# A minibinder on an AAA+ lid domain

The starting design was a 94-residue minibinder that lay with its third and fourth helices against a largely helical surface of its target, an AAA ATPase AAA+ lid domain-containing protein. All structures and binding effects described here were computed, not measured.

Target sequence: MLSSLAFQGRTHIFKIHARSMSVERDIRFELLARLCPNSTGAEIRSVCTEAGMFAIRARRKIATEKDFLEAINKVIKSYAKFSATPRYMTYN

Starting binder: SNMVEEFLEKLRAAGISEEKVEEFRRRLEETREEFEAIAREAYADDPGATEEDVERLTAHAAILRNLQSFVAEVDISDEELDKILRALSEVLPN

Folding the sequences together gives this model.
Amino acid sequence: MLSSLAFQGRTHIFKIHARSMSVERDIRFELLARLCPNSTGAEIRSVCTEAGMFAIRARRKIATEKDFLEAINKVIKSYAKFSATPRYMTYN
Amino acid sequence: SNMVEEFLEKLRAAGISEEKVEEFRRRLEETREEFEAIAREAYADDPGATEEDVERLTAHAAILRNLQSFVAEVDISDEELDKILRALSEVLPN
């Protein structure tokens, strides 16, 4: 059973799971955590996994912030539905 | 772990050569302690986590991280890459 995490907890979990990957310098993990409201650690792990798969598919040794953003869009159902957020968070 | 062996077997079944599979296994072995430490830290605040959870995350992390370098450094064809990603999705469901 998994419970939702507070913002600082989500940011921390992103950083920990991202260490299982080679990621670009200066990824804004606070931004990524904000884009995953009410998310569990397992959902954040899934985001990190999907970001890694985007990099692998592109044959890049380094996962980028864009990879994480695309992974959030794929994994976090509420992200695509939230109409009050920036334009890139509300696309179909 | 069982997850690592399952992944390697799926690569063999997909037609990835034993030479490439053995190289990937070597890379996994070289990084195992690092990913075990990361996995234990990830579950530090989860009272429901078991040793099996740690082992699975260790394997999960090692496979994902090593694939980033492996497919960039080893001569992996587009067809082989598709097979690797399918095997990954079957072993590491999101």
């Amino acid at each position: 059973m998994l419970s939702s995490l507070a913002f600082q907890g989500r940011t921390h979990i992103f950083k920990i799971h991202a260490r299982s990957m080679s990621v670009e310098r200066d990824i804004r993990f606070e931004l990524l955590a904000r884009l995953c409201p009410n998310s569990t650690g397992a959902e954040i792990r899934s985001v990190c996994t999907e970001a890694g798969m985007f990099a692998i598919r592109a044959r890049r040794k380094i996962a980028t912030e864009k990879d994480f953003l695309e992974a959030i869009n794929k994994v976090i159902k509420s992200y695509a539905k939230f109409s009050a957020t920036p334009r890139y968070m509300t696309y179909n | 772990s069982n997850m690592v062996e399952e992944f390697l077997e799926k690569l063999r079944a997909a037609g990835i050569s034993e030479e490439k599979v053995e190289e990937f296994r070597r890379r996994l072995e070289e990084t195992r302690e690092e990913f075990e430490a990361i996995a234990r830290e990830a579950y530090a605040d989860d009272p429901g986590a078991t040793e099996e959870d740690v082992e699975r995350l260790t394997a999960h992390a090692a496979i994902l991280r090593n694939l980033q370098s492996f497919v960039a450094e080893v001569d992996i064809s587009d067809e082989e890459l598709d097979k690797i990603l399918r095997a990954l999705s079957e072993v590491l469901p999101n």

At the center, binder L67, V71 and L85 gathered around target I56, with binder L64 against target G52 and binder L88 against target M53. Helix 2 covered target R19 and S20. Around the rim, binder E41, E73 and D78 formed salt bridges with target R19, K61 and R59, respectively.

## The rim at helices 2 and 3

The first step substituted F to Y at position 35, in helix 2, and the variant was predicted to bind far more weakly. Binder F35 had rested against target S20, whereas the tyrosine variant could not be placed reliably. The added hydroxyl may have lacked room, though no contacts could confirm that. The start remained the incumbent, the best design so far.

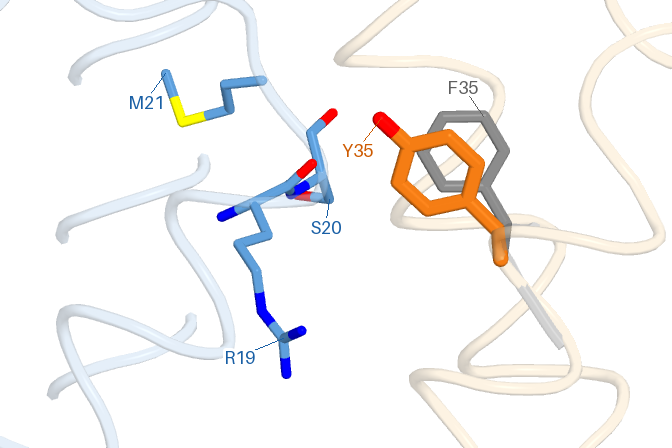
F to Y at position 35, overlaid on the earlier pose, with the old side chain gray, the new one orange and target R19, S20 and M21 blue. In every panel, a dashed line is a polar contact in that particular model; the text goes by what most predictions agree on, which may be fewer bonds.

Next came E to D at position 73, in helix 3, which left predicted binding about the same. The shorter acid kept the salt bridge to target K61 but no longer lay along it, suggesting that charge mattered more than packing. Glutamate stayed.

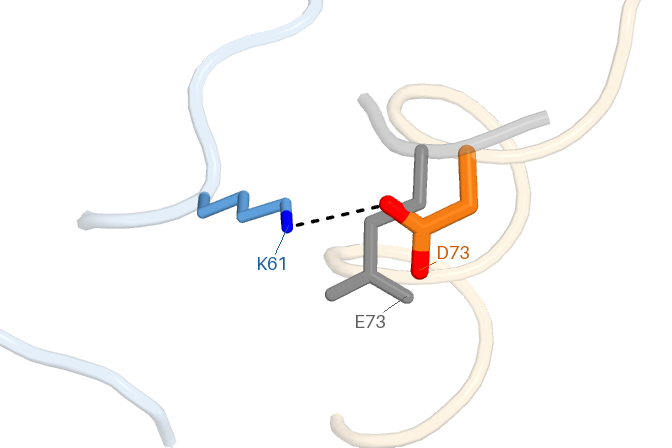
E to D at position 73, beside target K61.

## The end of helix 4

The third step combined D to F at position 45 with P to F at position 93, and the calculation favored the pair. Binder position 45, in a loop, made no lasting target contact with either side chain. In helix 4, where proline had made none either, F93 lay against target S46, T49 and E50. That added packing was the likelier explanation, but neither substitution was tested alone. Both were carried forward.

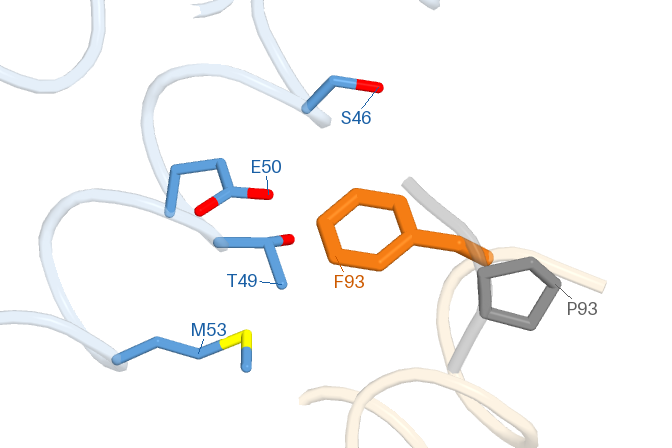
P to F at position 93, with target S46, T49, E50 and M53.

With S to R at position 89, a turn earlier, the design was predicted to bind more tightly. Serine had only grazed target M53; arginine leaned on it and reached target E50 to form a salt bridge. These gains apparently outweighed the nearby positive charge of target K74, and R89 joined the incumbent.

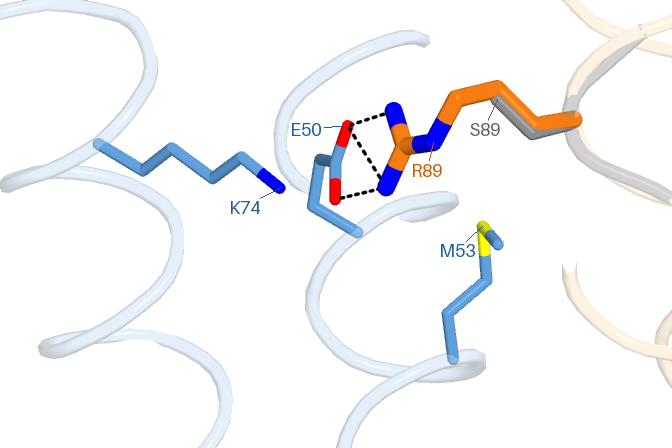
S to R at position 89, with target E50, M53 and K74.

## Helices 2 and 3 near target R19 to S22

Substituting L to Y at position 64, in helix 3, was strongly disfavored by the calculation. Leucine had sat against target T49 and G52. Tyrosine touched target M21, G52 and I56, while binder R65 and Q68 lost their hydrogen bonds to target S22. A glycine lets a neighboring helix approach closely, and the ring was probably too bulky for that fit. Leucine was retained.

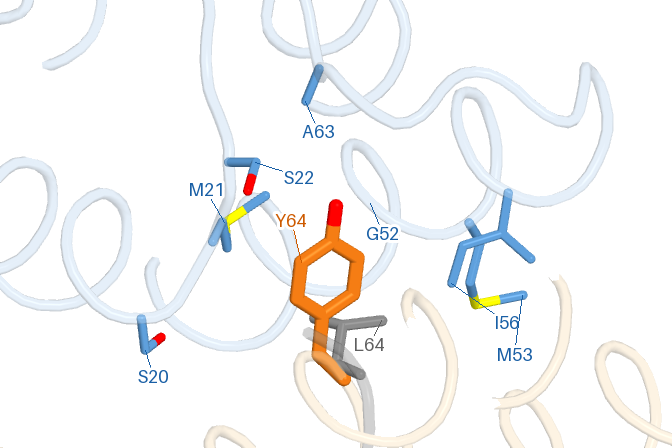
L to Y at position 64, among target residues including M21, S22, G52 and I56.

The step from E to Y at position 41 made little difference to the prediction and was not kept. Glutamate had touched target I16 and paired with the charge of target R19. Tyrosine lay against that arginine instead, perhaps making up for the salt bridge.

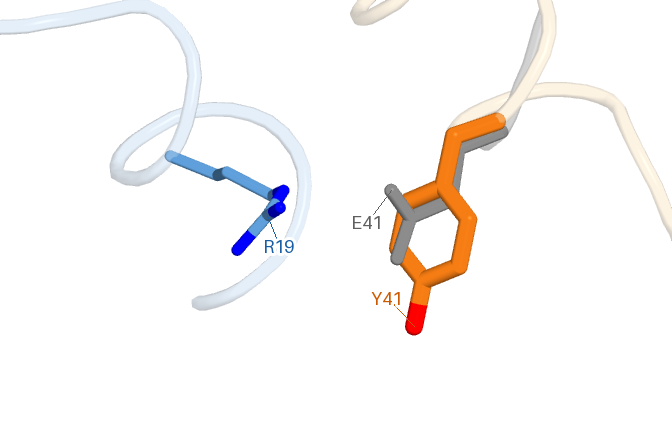
E to Y at position 41, beside target R19, with the old binder overlaid on the new pose.

For R to H at position 65, computed binding was again essentially unchanged. Arginine had stretched along target S20, M21 and S22, hydrogen bonding to the last. Histidine contacted only target S20 but bonded to its backbone, seemingly an adequate exchange. The incumbent kept arginine.

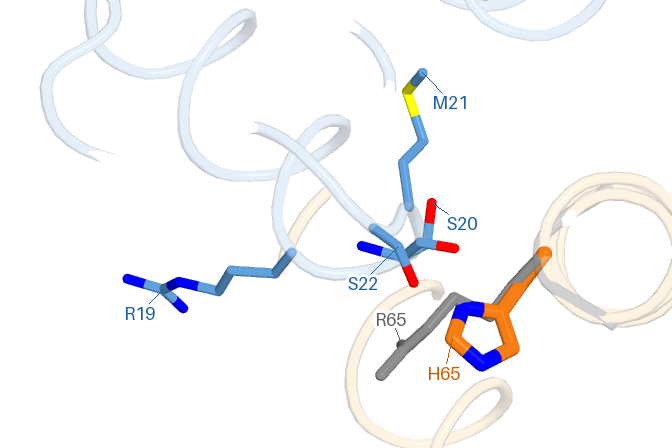
R to H at position 65, with target R19 through S22.

## The hydrophobic center and its borders

In helix 4, L to V at position 85 was neutral in the calculation. Leucine had touched target I56 and R57, and the shorter valine reached only R57. The lost contact appeared dispensable, though valine was not adopted.

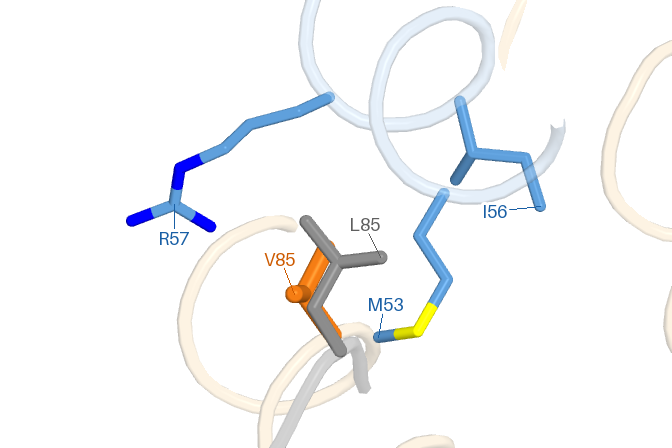
L to V at position 85, with target M53, I56 and R57.

Back in helix 2, E to L at position 41 was predicted to bind about as well as the incumbent, which stood. Leucine only brushed target R19, giving up the salt bridge and the contact with target I16, and binder R65 drew away from target S20. Together with the tyrosine result, this suggested that the salt bridge contributed little, as is common for exposed ion pairs.

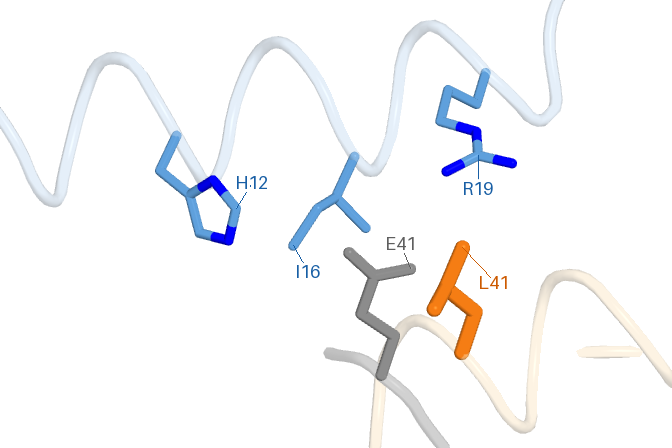
E to L at position 41, with target H12, I16 and R19.

The next step, L to A at position 67 in helix 3, gave tighter predicted binding. Alanine still touched target I56, while binder L64 gained contact with target M21 and binder L88 with target I56. At the rim, binder E41, R65 and Q68 lost packing against target I16, S20 and S22, respectively. The smaller, helix-friendly side chain may have let the center settle more snugly. A67 was carried forward.

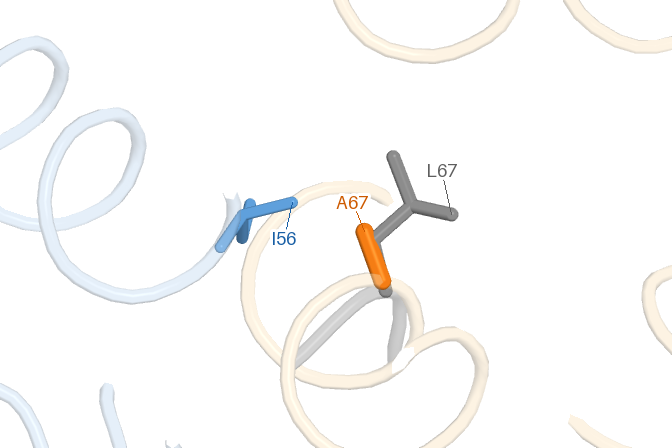
L to A at position 67, beside target I56.

On that background, L to Y at position 88 was predicted to bind much more weakly. Leucine had spanned target M53 and I56; tyrosine lay against target T49 and M53. Binder H60 and F93 both lost their packing against target T49, and F93 also left target S46. New contacts elsewhere, including binder L57 with target H17 and binder L81 with target I56, did not compensate. The ring seemed to displace its neighbors, and leucine stayed.

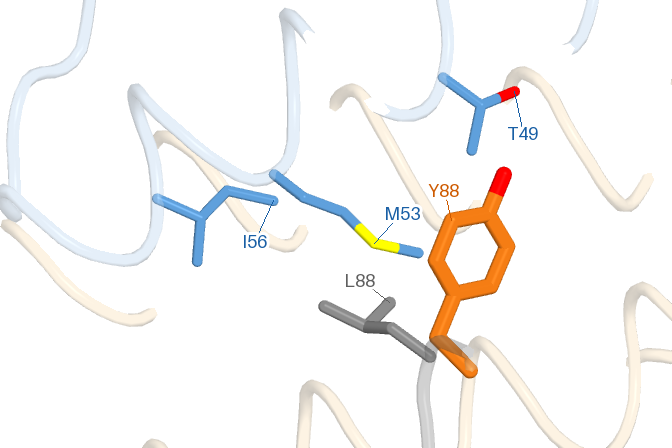
L to Y at position 88, with target T49, M53 and I56.

Pairing E to D at position 41 with Q to E at position 68 left the prediction roughly level. Binder D41 scarcely reached target R19. Binder E68 still lay against target I56 and K61, but glutamine's hydrogen bonds to the backbone of target S22 and K61 were gone. Binder R65 also lost its bond to target S22, and binder L64 its contact with target M21. The contacts did not explain why these losses cost so little. Neither substitution was kept.

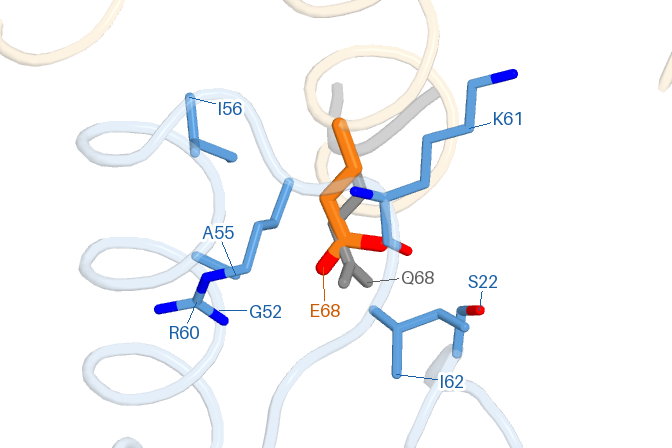
Q to E at position 68, among target residues including S22, I56 and K61.

The calculation was also indifferent to L to I at position 85. Both isomers touched target M53, I56 and R57. Binder S77 gained a backbone hydrogen bond to target R59, and binder F93 slipped off target S46. As with valine, the site appeared tolerant of a different aliphatic shape, and the incumbent was unchanged.

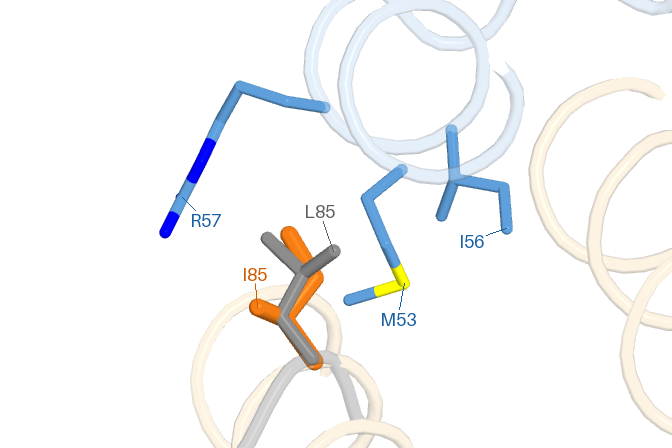
L to I at position 85, with target M53, I56 and R57.

One turn away, L to I at position 81 was disfavored by the calculation and dropped. Leucine had reached target R57 and R59, but isoleucine met only R59. Binder L64 gained contact with target T49, while binder R65, A67 and Q68 lost packing against target S22, I56 and K61, respectively. Branching nearer the backbone may have shortened the reach and shifted helix 3.

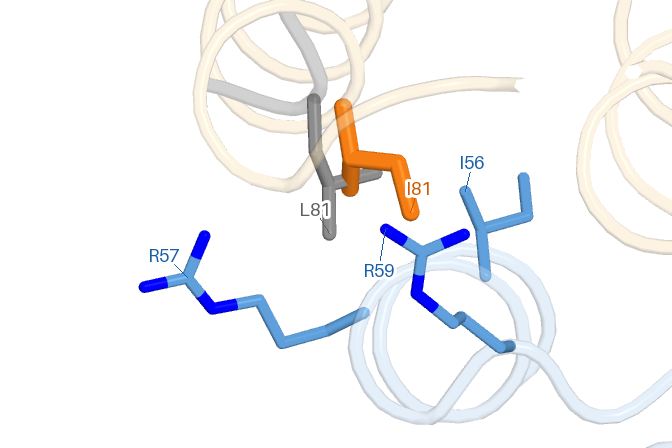
L to I at position 81, with target I56, R57 and R59.

## The edges at target S20 and R59

With F to L at position 35, the binder was predicted to bind more tightly. Leucine rested on target S20 as phenylalanine had, but binder R65 left target M21 and S22 to hydrogen bond with the backbone of target R19 and S20. Binder S77 also gained a backbone bond to target R59. Read alongside the tyrosine variant, this suggested a cramped site better suited to a smaller side chain. This design became the incumbent.

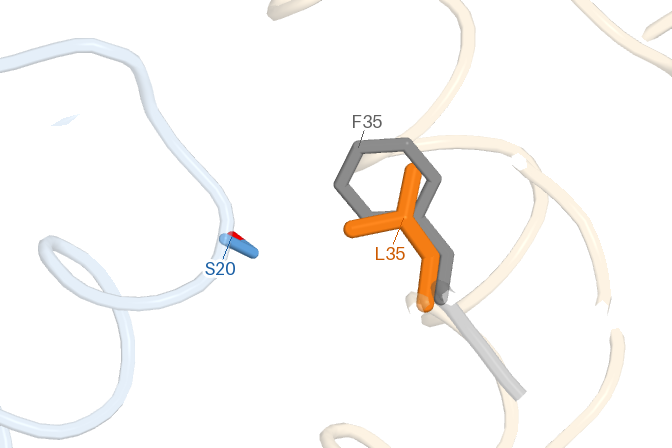
F to L at position 35, beside target S20.

In the loop before helix 4, S to A at position 77 produced no appreciable change in predicted binding. Alanine only skimmed target R59, without the backbone hydrogen bond, and binder R65 regained contact with target M21. That bond had come and gone between variants, so it was probably marginal. Serine stayed.

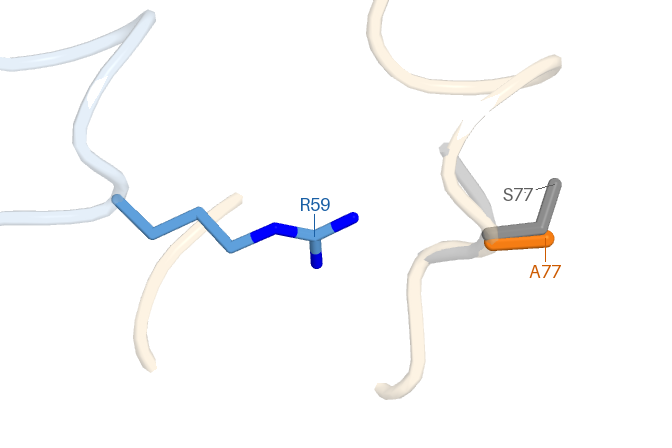
S to A at position 77, beside target R59.

## The whole interface

The best design carried F to L at position 35, D to F at 45, L to A at 67, S to R at 89 and P to F at 93. Its interface was confidently modelled, and it was predicted to bind far more tightly than the start.

Final binder: SNMVEEFLEKLRAAGISEEKVEEFRRRLEETREELEAIAREAYAFDPGATEEDVERLTAHAAILRNAQSFVAEVDISDEELDKILRALREVLFN

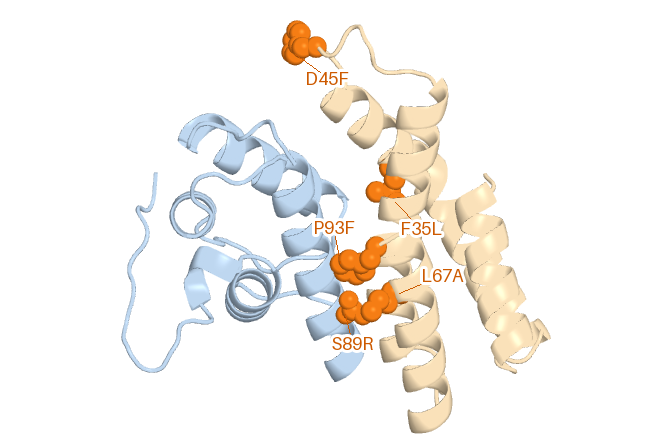
The final complex, with the target pale blue, the binder pale orange and side chains that differ from the start as orange spheres.

The predictions favored an aliphatic center over target G52, M53 and I56, with leucine at binder positions 64 and 88 and alanine at 67. On its flanks they preferred leucine at binder 35, against target S20, and at binder 81, against target R59. They also favored extending helix 4's contacts toward target T49 and E50, with arginine at 89 and probably phenylalanine at 93.

Binder positions 41, 65, 73, 77 and 85 tolerated the alternatives tried, so not every modelled salt bridge or hydrogen bond appeared necessary. What the predictions argued against was isoleucine at binder 81 and, most strongly, tyrosine at binder 35, 64 or 88, where leucine seemed to fit without crowding its neighbors.